# Designing an antibody against a Parachlamydiales Immunity protein 40 domain-containing protein

The target is an Immunity protein 40 domain-containing protein from Parachlamydiales: MIQSCIKKKILEKAVSLEKFGMNDLAWEKDAAVTLINSLMNDDIGILGGSVYKIDSNNFMPMYDNWSCNPDSKEVSKDFNFRSKTRALEYINKYPIYLDERILFSLVFTEDVD

The starting antibody Fv, with heavy (HC) and light (LC) chains each numbered sequentially: VH: QVQLVQSGAEVKKPGSSVKVSCKASGGFFGFGRLSWVRQAPGQGLEWMGWIKISSGKTNYAQKFQGRVIITADESSNTAYMELNSLKSEDTAVYYCAKQDYEPGPNGRFQPLGALGIWGQGTMVTVSS VL: DIVLTQTPLSLPVSLGDQASISCRSSQSILNSFGTYNLHWYLQKPGQSPKLLIYKVSNRLSGVPDRFSGSGSGTDFTLKISRVEAEDLGVYFCSQKSKKYPITFGAGTKLELK

Predicted complex (target, then binder):
Amino acid sequence: MIQSCIKKKILEKAVSLEKFGMNDLAWEKDAAVTLINSLMNDDIGILGGSVYKIDSNNFMPMYDNWSCNPDSKEVSKDFNFRSKTRALEYINKYPIYLDERILFSLVFTEDVD
Amino acid sequence: QVQLVQSGAEVKKPGSSVKVSCKASGGFFGFGRLSWVRQAPGQGLEWMGWIKISSGKTNYAQKFQGRVIITADESSNTAYMELNSLKSEDTAVYYCAKQDYEPGPNGRFQPLGALGIWGQGTMVTVSS
Amino acid sequence: DIVLTQTPLSLPVSLGDQASISCRSSQSILNSFGTYNLHWYLQKPGQSPKLLIYKVSNRLSGVPDRFSGSGSGTDFTLKISRVEAEDLGVYFCSQKSKKYPITFGAGTKLELK
């Protein structure tokens, strides 16, 4: 019950990138971290993500990104954990400067719902 | 690149069972879901169910609930579909299929969201 | 279950013709990430389905640019600008919303007059 409410709340915090010409969702740092933590026990991995910057009237797509591909001999359980940990590390360490709006999109191994 | 190779054609009598295998080679077998899709002669495609390979969790289409068993063995890169209480209407080609990926920015794998990796199909004929 | 209705079921053409195939869903297939998981396949006799276009409009690598996909909401279209002999076969649309089952249209047979 509480877990389903958390996923709904996280999706409500998503920023649609449609108005910037992109068919994607993105989250601010705290929402992105909350989303990833809510999936930690789920059988899903994170292949990487993109960083977007909104600066006054400018949208800066592909401002930055990261990737995490599985190793050829890596089992999915280990990859799912490693890739979510990598994403958390990247997002938590990402510098966000004064009055800067930074958004993170995530590339999952399959759809999250 | 992932390739899916299925077991050979089978001829079965009504009331019996069939078990089709699907062996993967190349990366990513253990990630995501593997689906089974069938196609009766001259008919369209019908999704039967999936297995989430890492956990063994399954989801079956309502039509097949109670008759289909999907399993996987991650160590051998093989999935199985067993269909019980066979009827003549179950005569079809049975496919295993997985989501495909393409290279994205910085070599990151990008999932397509579509079943792009298909086995060659296994003909199962149910006749008396 | 989401029903996909393809029209026409049979499409006779001459080589070099334009072709247009419609796929209409029984309800919106917009997922919670703001995308449509609506895909197009070509199946030739004795072969597995082959993916042509994923997520409405993205051509798979190696698919000729004479194929294009479009649509939103419930209405989706595959177009072939100049039909070639290798394009003959049965076209299926499919959807994978956030909820199963995956469903397919009944198919459109592209065939010579």
């Amino acid at each position: 019950m509480i877990q389903s409410c958390i996923k709904k709340k996280i999706l409500e915090k998503a920023v649609s990138l449609e108005k910037f010409g992109m068919n994607d969702l993105a989250w601010e740092k705290d929402a992105a971290v909350t989303l990833i933590n809510s999936l930690m026990n789920d059988d899903i991995g994170i292949l990487g993500g993109s960083v977007y910057k909104i600066d006054s009237n400018n949208f800066m797509p592909m401002y930055d990104n990261w990737s995490c591909n599985p190793d050829s001999k890596e089992v999915s359980k280990d990859f799912n954990f490693r890739s979510k940990t990598r994403a958390l590390e990247y997002i938590n360490k990402y510098p966000i400067y004064l009055d800067e709006r930074i958004l993170f999109s995530l590339v999952f191994t399959e759809d999250v719902d | 690149q992932v390739q899916l190779v299925q077991s050979g054609a089978e001829v079965k009598k009504p009331g019996s069972s069939v078990k089709v295998s699907c062996k993967a080679s190349g990366g990513f077998f253990g990630f995501g879901r593997l689906s089974w899709v069938r196609q009766a002669p001259g008919q369209g495609l019908e999704w039967m169910g999936w297995i989430k390979i890492s956990s063994g969790k399954t989801n079956y289409a309502q039509k097949f609930q109670g008759r289909v068993i999907i399993t996987a063995d991650e160590s051998s890169n093989t999935a199985y579909m067993e269909l019980n209480s066979l009827k003549s209407e179950d005569t079809a080609v049975y496919y295993c299929a997985k989501q495909d990926y393409e290279p994205g920015p910085n070599g990151r794998f990008q999932p397509l969201g579509a079943l792009g990796i298909w086995g060659q199909g296994t003909m199962v004929t149910v006749s008396s | 279950d989401i029903v996909l209705t393809q029209t026409p079921l049979s499409l006779p053409v001459s080589l070099g013709d334009q072709a247009s195939i419609s796929c209409r869903s029984s309800q919106s297939i917009l997922n919670s990430f703001g995308t449509y998981n609506l895909h197009w396949y070509l199946q030739k006799p004795g072969q597995s389905p082959k993916l042509l276009i994923y997520k409405v409009s993205n051509r798979l690598s190696g698919v000729p640019d004479r194929f294009s996909g479009s649509g939103s909401g419930t209405d989706f279209t595959l177009k072939i600008s100049r039909v070639e002999a290798e394009d003959l076969g049965v076209y299926f649309c499919s959807q994978k919303s956030k909820k199963y089952p995956i469903t397919f249209g009944a198919g459109t047979k592209l065939e010579l007059k």

All structures and binding effects described here are computer predictions, not measurements.

## The heavy-chain loops

What happens when HC serine 54 is mutated to asparagine? Computed binding goes down, so serine stays. In CDR-H2, Ser54 hydrogen-bonds to target Asp43, whereas asparagine rests against target Ser76. HC Lys52 also loses its hold on Asp43, and HC Gly30 its backbone bond to Ser76, suggesting that the larger side chain unsettles a polar network.

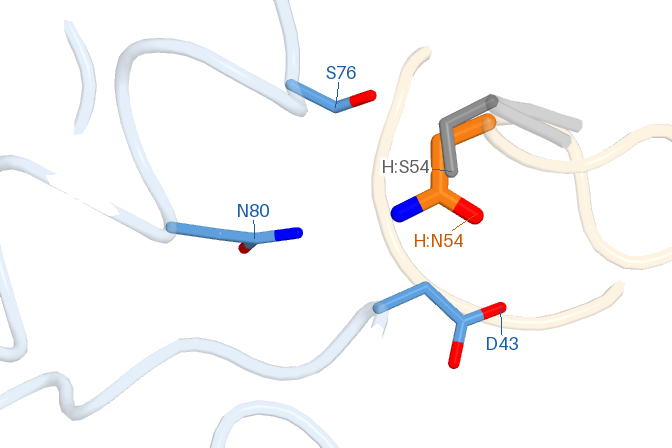
HC serine 54 to asparagine, with the old side chain in gray, the new one in orange, and target Asp43, Ser76 and Asp43's fellow polar residue Asn80 in blue. Each close-up shows one of several predicted models, with close polar atoms joined by dashes; a bond that most other predictions lack is treated as absent in the text.

How does a candidate fare with HC glycine 30 to aspartate and HC arginine 108 to glycine? It performs about like the parent sequence in silico and is not kept. In CDR-H3, Arg108 lies against target Leu47, Gly48, Ser67 and Val107 and bonds to the backbone of Gly49 and Trp66; glycine gives up nearly all of this. In CDR-H1, Asp30 adds contact with target Val75 and Ser76. A gain may offset a loss, or arginine may contribute less than its contacts suggest.

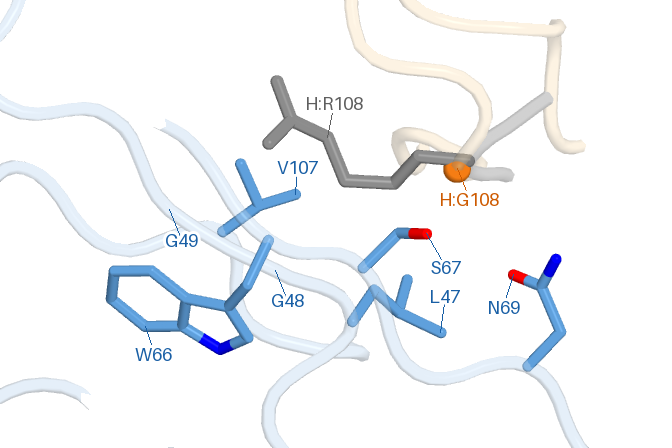
HC arginine 108 to glycine, with target Leu47, Gly48, Gly49, Trp66, Ser67 and Val107.

What does HC phenylalanine 31 to threonine do? The candidate underperforms by a wide margin in silico and is dropped. The CDR-H1 ring sits against target Pro70, Ser76 and Phe79. With threonine, the complex cannot be placed reliably, so its contacts are unknown. A small polar side chain probably covers this largely nonpolar patch poorly.

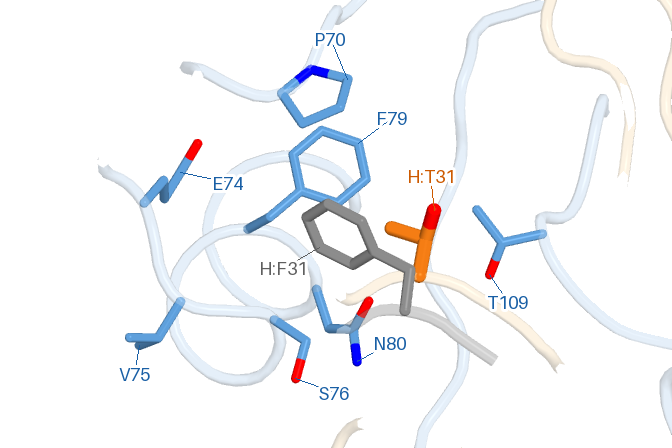
HC phenylalanine 31 to threonine, with target Pro70, Ser76, Phe79 and Thr109.

What follows from HC proline 105 to arginine together with HC glutamine 110 to threonine? Computed binding falls, and neither CDR-H3 mutation is kept. Pro105 touches target Met62, while arginine finds no lasting partner. HC residue 110 only grazes target Val107 either way. Hydrogen bonds shift elsewhere, and HC Phe109 loses its backbone bond to target Asn69. Removing proline may loosen the loop, but the two effects cannot be separated.

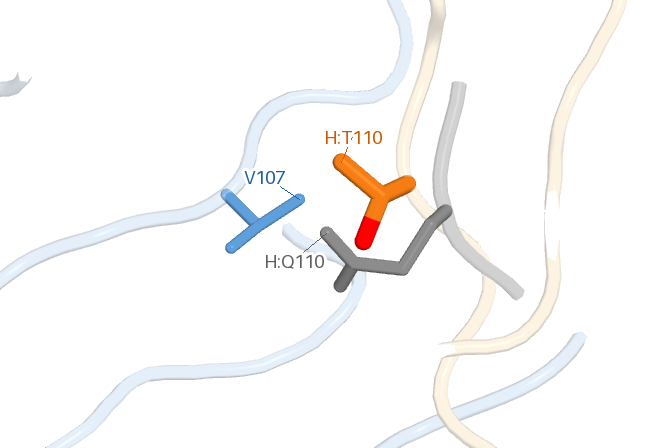
HC glutamine 110 to threonine, beside target Val107.

Does HC glycine 30 to serine change anything? Computed binding stays about level, and glycine remains. Serine keeps the backbone bond to target Ser76 and adds a bond to that residue's backbone, while HC Gln99 loses its bond to target Thr109. A new hydrogen bond need not bring a net gain.

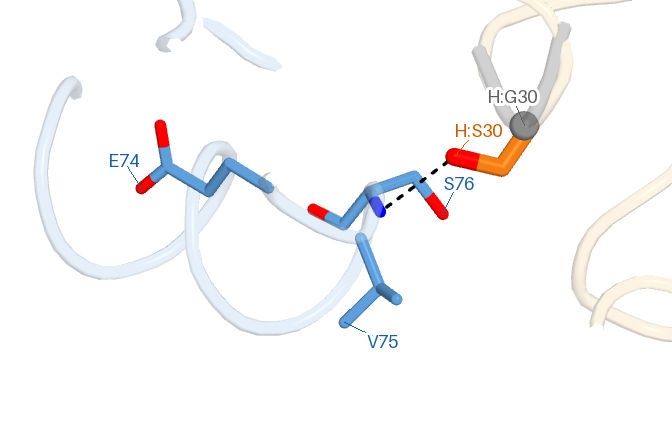
HC glycine 30 to serine, with target Glu74, Val75 and Ser76.

How does HC arginine 108 to isoleucine compare? It outperforms in silico and becomes the parent sequence. Isoleucine gives up arginine's hydrogen bonds but fits against target Leu47, Gly48, Gly49 and Val107. This nonpolar strand surface plausibly suits a compact hydrocarbon, which avoids the cost of stripping water from a charge. That cost could also explain why losing arginine is tolerated in the glycine candidate.

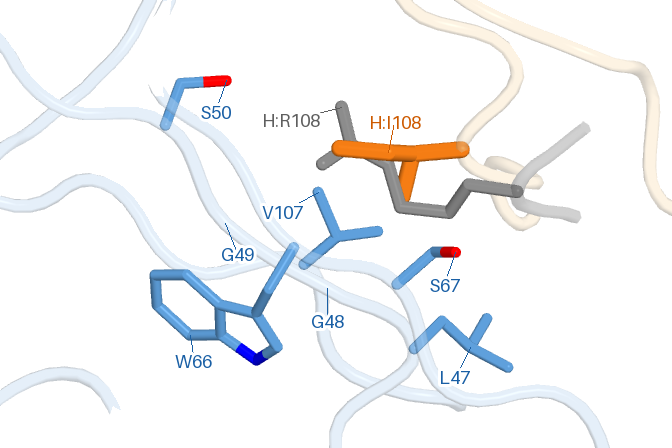
HC arginine 108 to isoleucine, with target Leu47, Gly48, Gly49, Trp66 and Val107.

## The aromatic residues of CDR-L1 and CDR-H1

What is the effect of LC phenylalanine 33 to tryptophan? The candidate roughly ties in silico, so phenylalanine stays. This CDR-L1 residue already meets target Leu11, Leu25 and Val112, and tryptophan also reaches Trp27 and Phe108. The smaller ring seems sufficient for this hydrophobic patch.

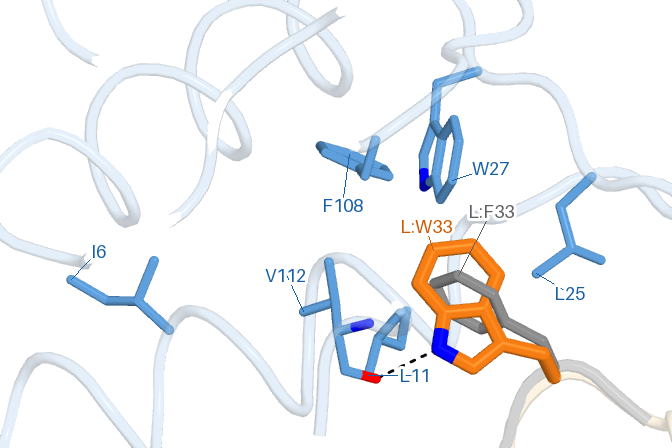
LC phenylalanine 33 to tryptophan, among target Leu11, Leu25, Trp27, Phe108 and Val112.

What about HC phenylalanine 28 to tyrosine with HC phenylalanine 31 to tyrosine? Computed binding hardly moves, and the parent sequence stands. Tyr28 retains target Pro70 and Ser76 and bonds to the backbone of Glu74 and Ser76. Tyr31 retains target Leu47 and Thr109 but trades Phe79 for Pro70. The new bonds may only repay what the hydroxyls lose on leaving water.

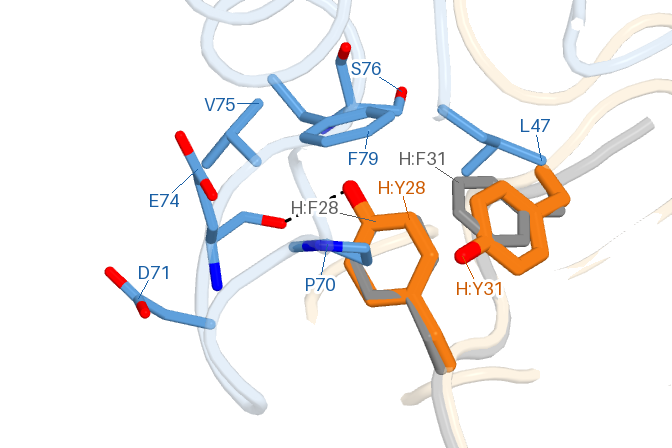
HC phenylalanine 28 to tyrosine and HC phenylalanine 31 to tyrosine, with target Leu47, Pro70, Glu74, Ser76 and Phe79.

Where does HC phenylalanine 28 to methionine leave the design? Computed binding is essentially unchanged, and the mutation is set aside. Methionine holds target Pro70 but lets go of Ser76, which HC Phe31 now touches. An aromatic ring appears optional at position 28.

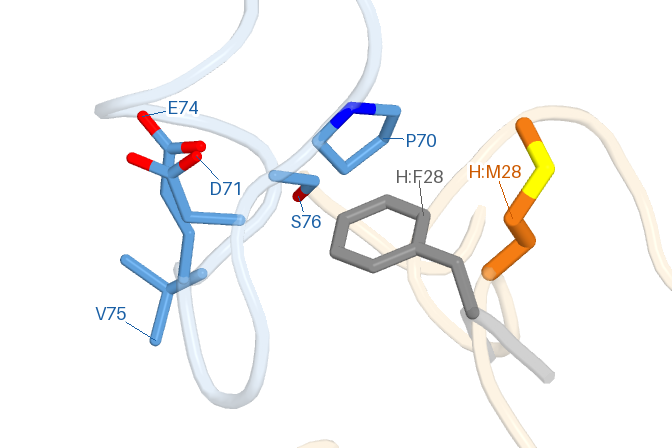
HC phenylalanine 28 to methionine, with target Pro70, Glu74 and Ser76.

How do HC phenylalanine 31 to leucine and LC tyrosine 100 to histidine fare together? Computed binding goes up, and both enter the parent sequence. Leucine keeps target Phe79 and Thr109 and exchanges Leu47 for Pro70. In CDR-L3, neither tyrosine nor histidine touches the target consistently. Leucine may supply the nonpolar bulk that threonine lacks, but histidine could act indirectly, so the credit belongs to the pair.

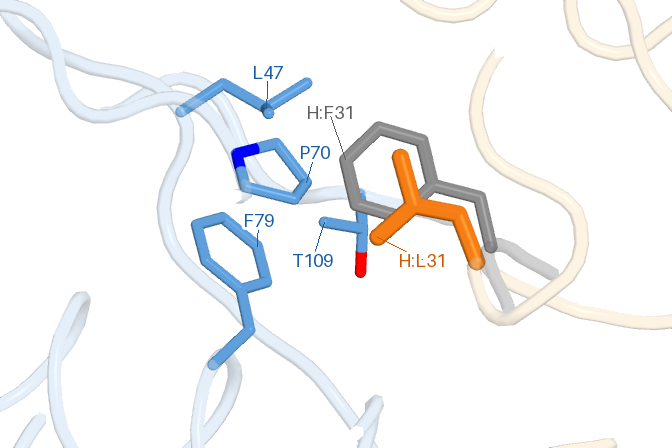
HC phenylalanine 31 to leucine, with target Leu47, Pro70, Phe79 and Thr109.

On this background, what does HC phenylalanine 28 to tyrosine do alone? It comes out about even in silico and is not adopted. Phenylalanine here touches only target Pro70; tyrosine adds packing and hydrogen bonds at Glu74 and Ser76. Losses elsewhere may cancel this, as HC Gln99 loses its bond to target Thr109 and LC Phe33 leaves target Trp27.

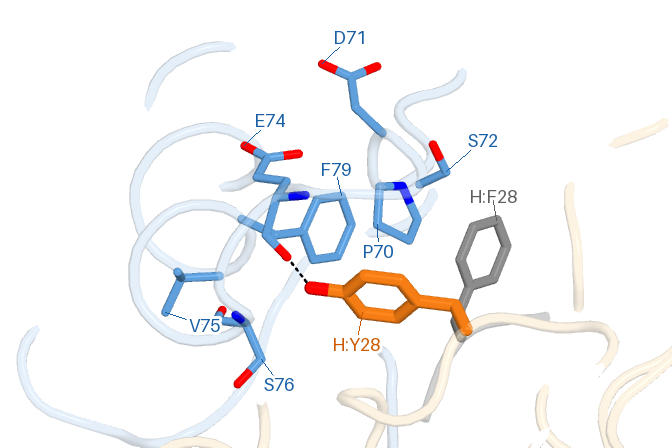
HC phenylalanine 28 to tyrosine, with target Pro70, Glu74, Ser76 and Phe79.

## CDR-H3 and the target's acidic tail

What comes of HC phenylalanine 109 to leucine? The candidate outperforms in silico and is carried forward as the parent sequence. Both side chains at this CDR-H3 position merely brush target Leu47, Asn69 and Val107, so the contacts do not explain the gain.

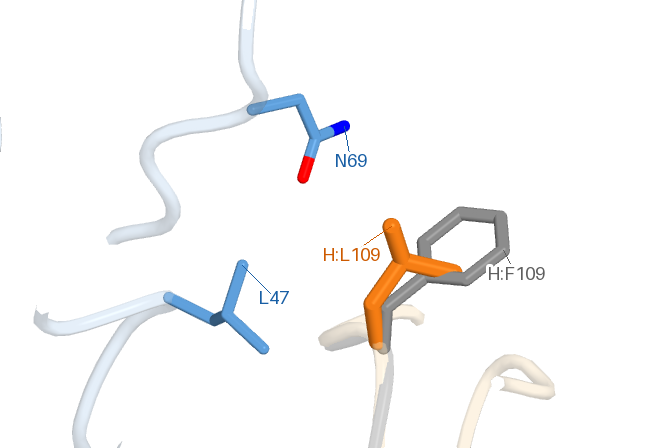
HC phenylalanine 109 to leucine, near target Leu47 and Asn69.

How does the design respond to HC glycine 32 to glutamate? Computed binding drops, so glycine is retained. Either CDR-H1 residue makes only glancing contact with target Glu110, but with glutamate, HC Ser54 and HC Glu74 stop packing against target Ser76. Repulsion from Glu110 is one possible cause, and the loss of glycine's backbone freedom is another.

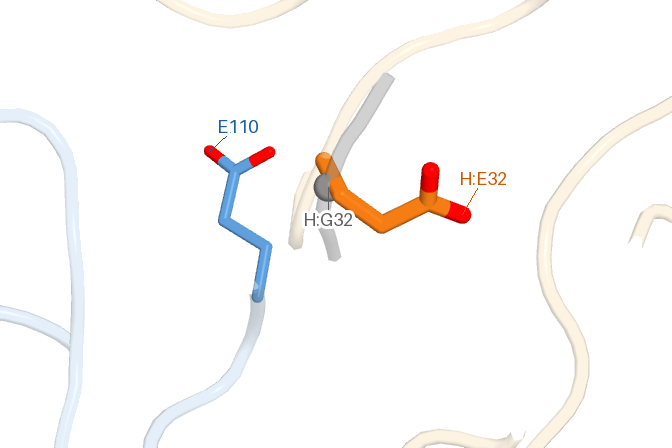
HC glycine 32 to glutamate, beside target Glu110.

Does LC serine 32 to leucine make a difference? Computed binding holds roughly steady, and serine stays. This CDR-L1 serine hydrogen-bonds to target Asp113 through both backbone and side chain, while leucine only skims target Leu11 and Asp113. Bonds to the last residue of the chain, which is probably mobile and exposed, may be worth little.

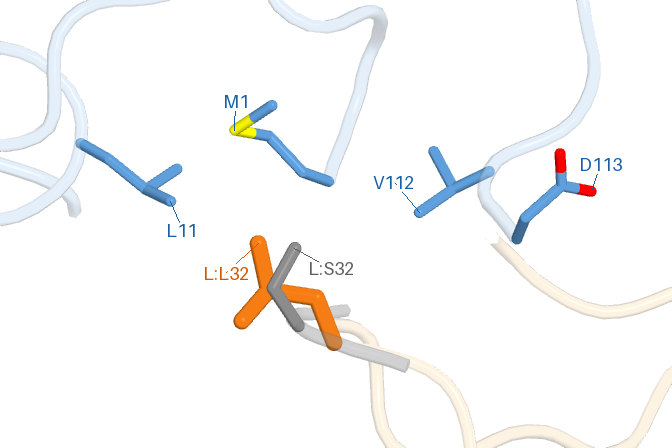
LC serine 32 to leucine, with target Met1, Leu11, Val112 and Asp113.

What results from pairing HC phenylalanine 28 to methionine with HC arginine 33 to lysine? The candidate is on a par with the parent sequence in silico and does not replace it. Methionine keeps target Pro70 while losing Glu74 and Ser76. Lysine preserves arginine's packing and salt bridge with target Glu110, which suggests that either positive side chain can serve.

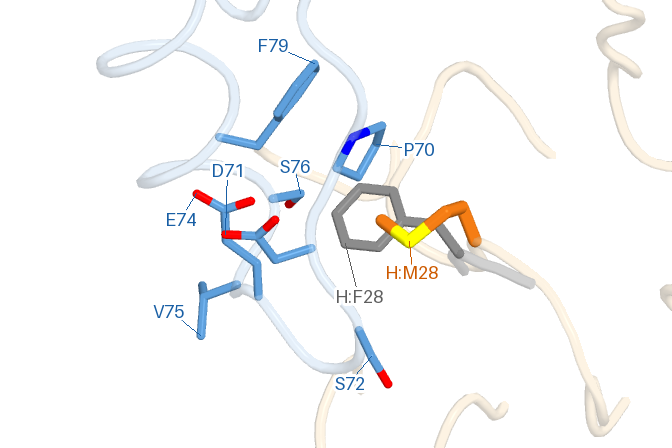
HC phenylalanine 28 to methionine, with target Pro70, Glu74, Val75 and Ser76.

## The target's strands and its Asp43 loop

How does HC glycine 30 to arginine perform alongside HC isoleucine 108 to tryptophan? Computed binding falls steeply, and both mutations are discarded. In the parent sequence, Gly30 lightly touches target Ser76, and Ile108 sits against target Leu47, Gly48, Gly49, Asn65 and Val107. The candidate yields no dependable structure of the complex. Tryptophan may be too bulky for that site, though Arg30 could also be responsible.

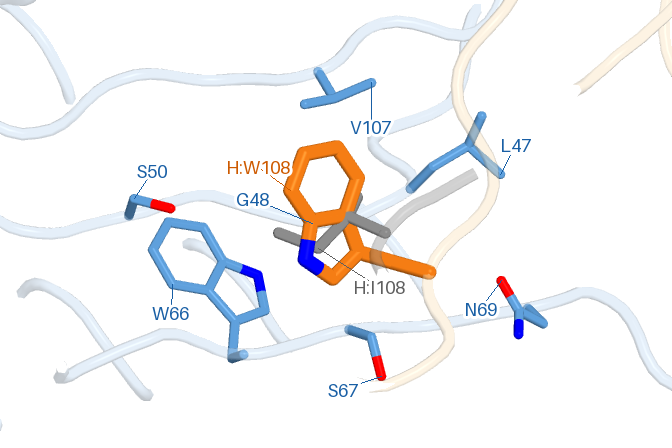
HC isoleucine 108 to tryptophan, with target Leu47, Gly48, Ser50, Trp66 and Val107.

What happens with HC serine 55 to lysine plus HC glutamine 110 to valine? The candidate underperforms in silico, leaving the parent sequence in place. In CDR-H2, Ser55 hydrogen-bonds to target Asp43; lysine lies against Asp43 without a salt bridge and bonds to the backbone of target Asn41. Valine loses most of glutamine's contact with target Val107. Either change could account for the decline.

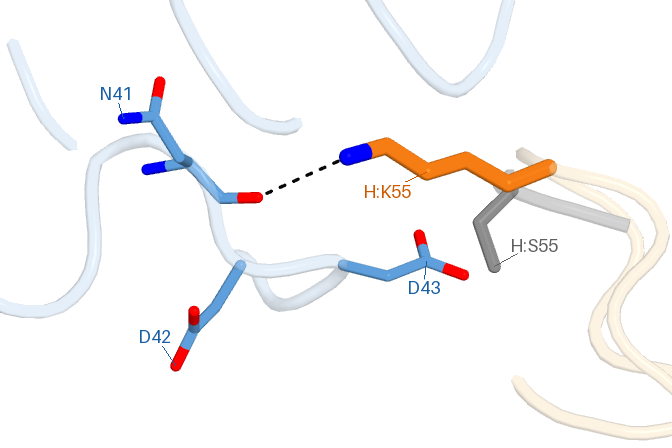
HC serine 55 to lysine, with target Asn41, Asp42 and Asp43.

## The whole interface

The best design overall carries HC phenylalanine 31 to leucine, HC arginine 108 to isoleucine, HC phenylalanine 109 to leucine and LC tyrosine 100 to histidine. It far outperforms the starting antibody in silico, and its interface is predicted with confidence.

Its sequence is: VH: QVQLVQSGAEVKKPGSSVKVSCKASGGFFGLGRLSWVRQAPGQGLEWMGWIKISSGKTNYAQKFQGRVIITADESSNTAYMELNSLKSEDTAVYYCAKQDYEPGPNGILQPLGALGIWGQGTMVTVSS VL: DIVLTQTPLSLPVSLGDQASISCRSSQSILNSFGTYNLHWYLQKPGQSPKLLIYKVSNRLSGVPDRFSGSGSGTDFTLKISRVEAEDLGVYFCSQKSKKHPITFGAGTKLELK

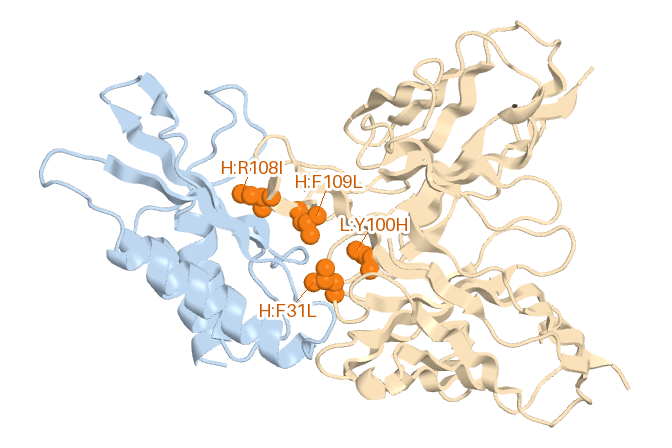
The whole final complex, with the target in pale blue, the antibody in pale orange and the side chains that differ from the start as orange spheres.

The predictions favor medium-sized aliphatic side chains on this target's nonpolar surfaces. The clearest case is isoleucine at HC 108, against target Leu47, Gly48, Gly49 and Val107. HC 31, against target Phe79 and Thr109, appears to need hydrophobic bulk, although leucine's advantage is seen only together with LC His100. Leucine is also preferred to phenylalanine at HC 109.

Around this core, the favored design meets the target's acids with positive or polar partners. HC Arg33 and HC Lys52 pair with target Glu110, HC Ser55 bonds to target Asp43, and LC Asn37 bonds to target Asp111. LC Phe33 covers target Leu25 and Val112, and HC Tyr101 covers target Leu47 and Thr109. HC 28 and LC 32 tolerate the replacements tried, and extra contacts at HC 28 or LC 33 bring no clear computed gain.

The predictions argue against threonine at HC 31, glutamate at HC 32 and asparagine at HC 54. They also disfavor the HC pairs Arg30 with Trp108, Arg105 with Thr110, and Lys55 with Val110, without showing which member of each pair is responsible.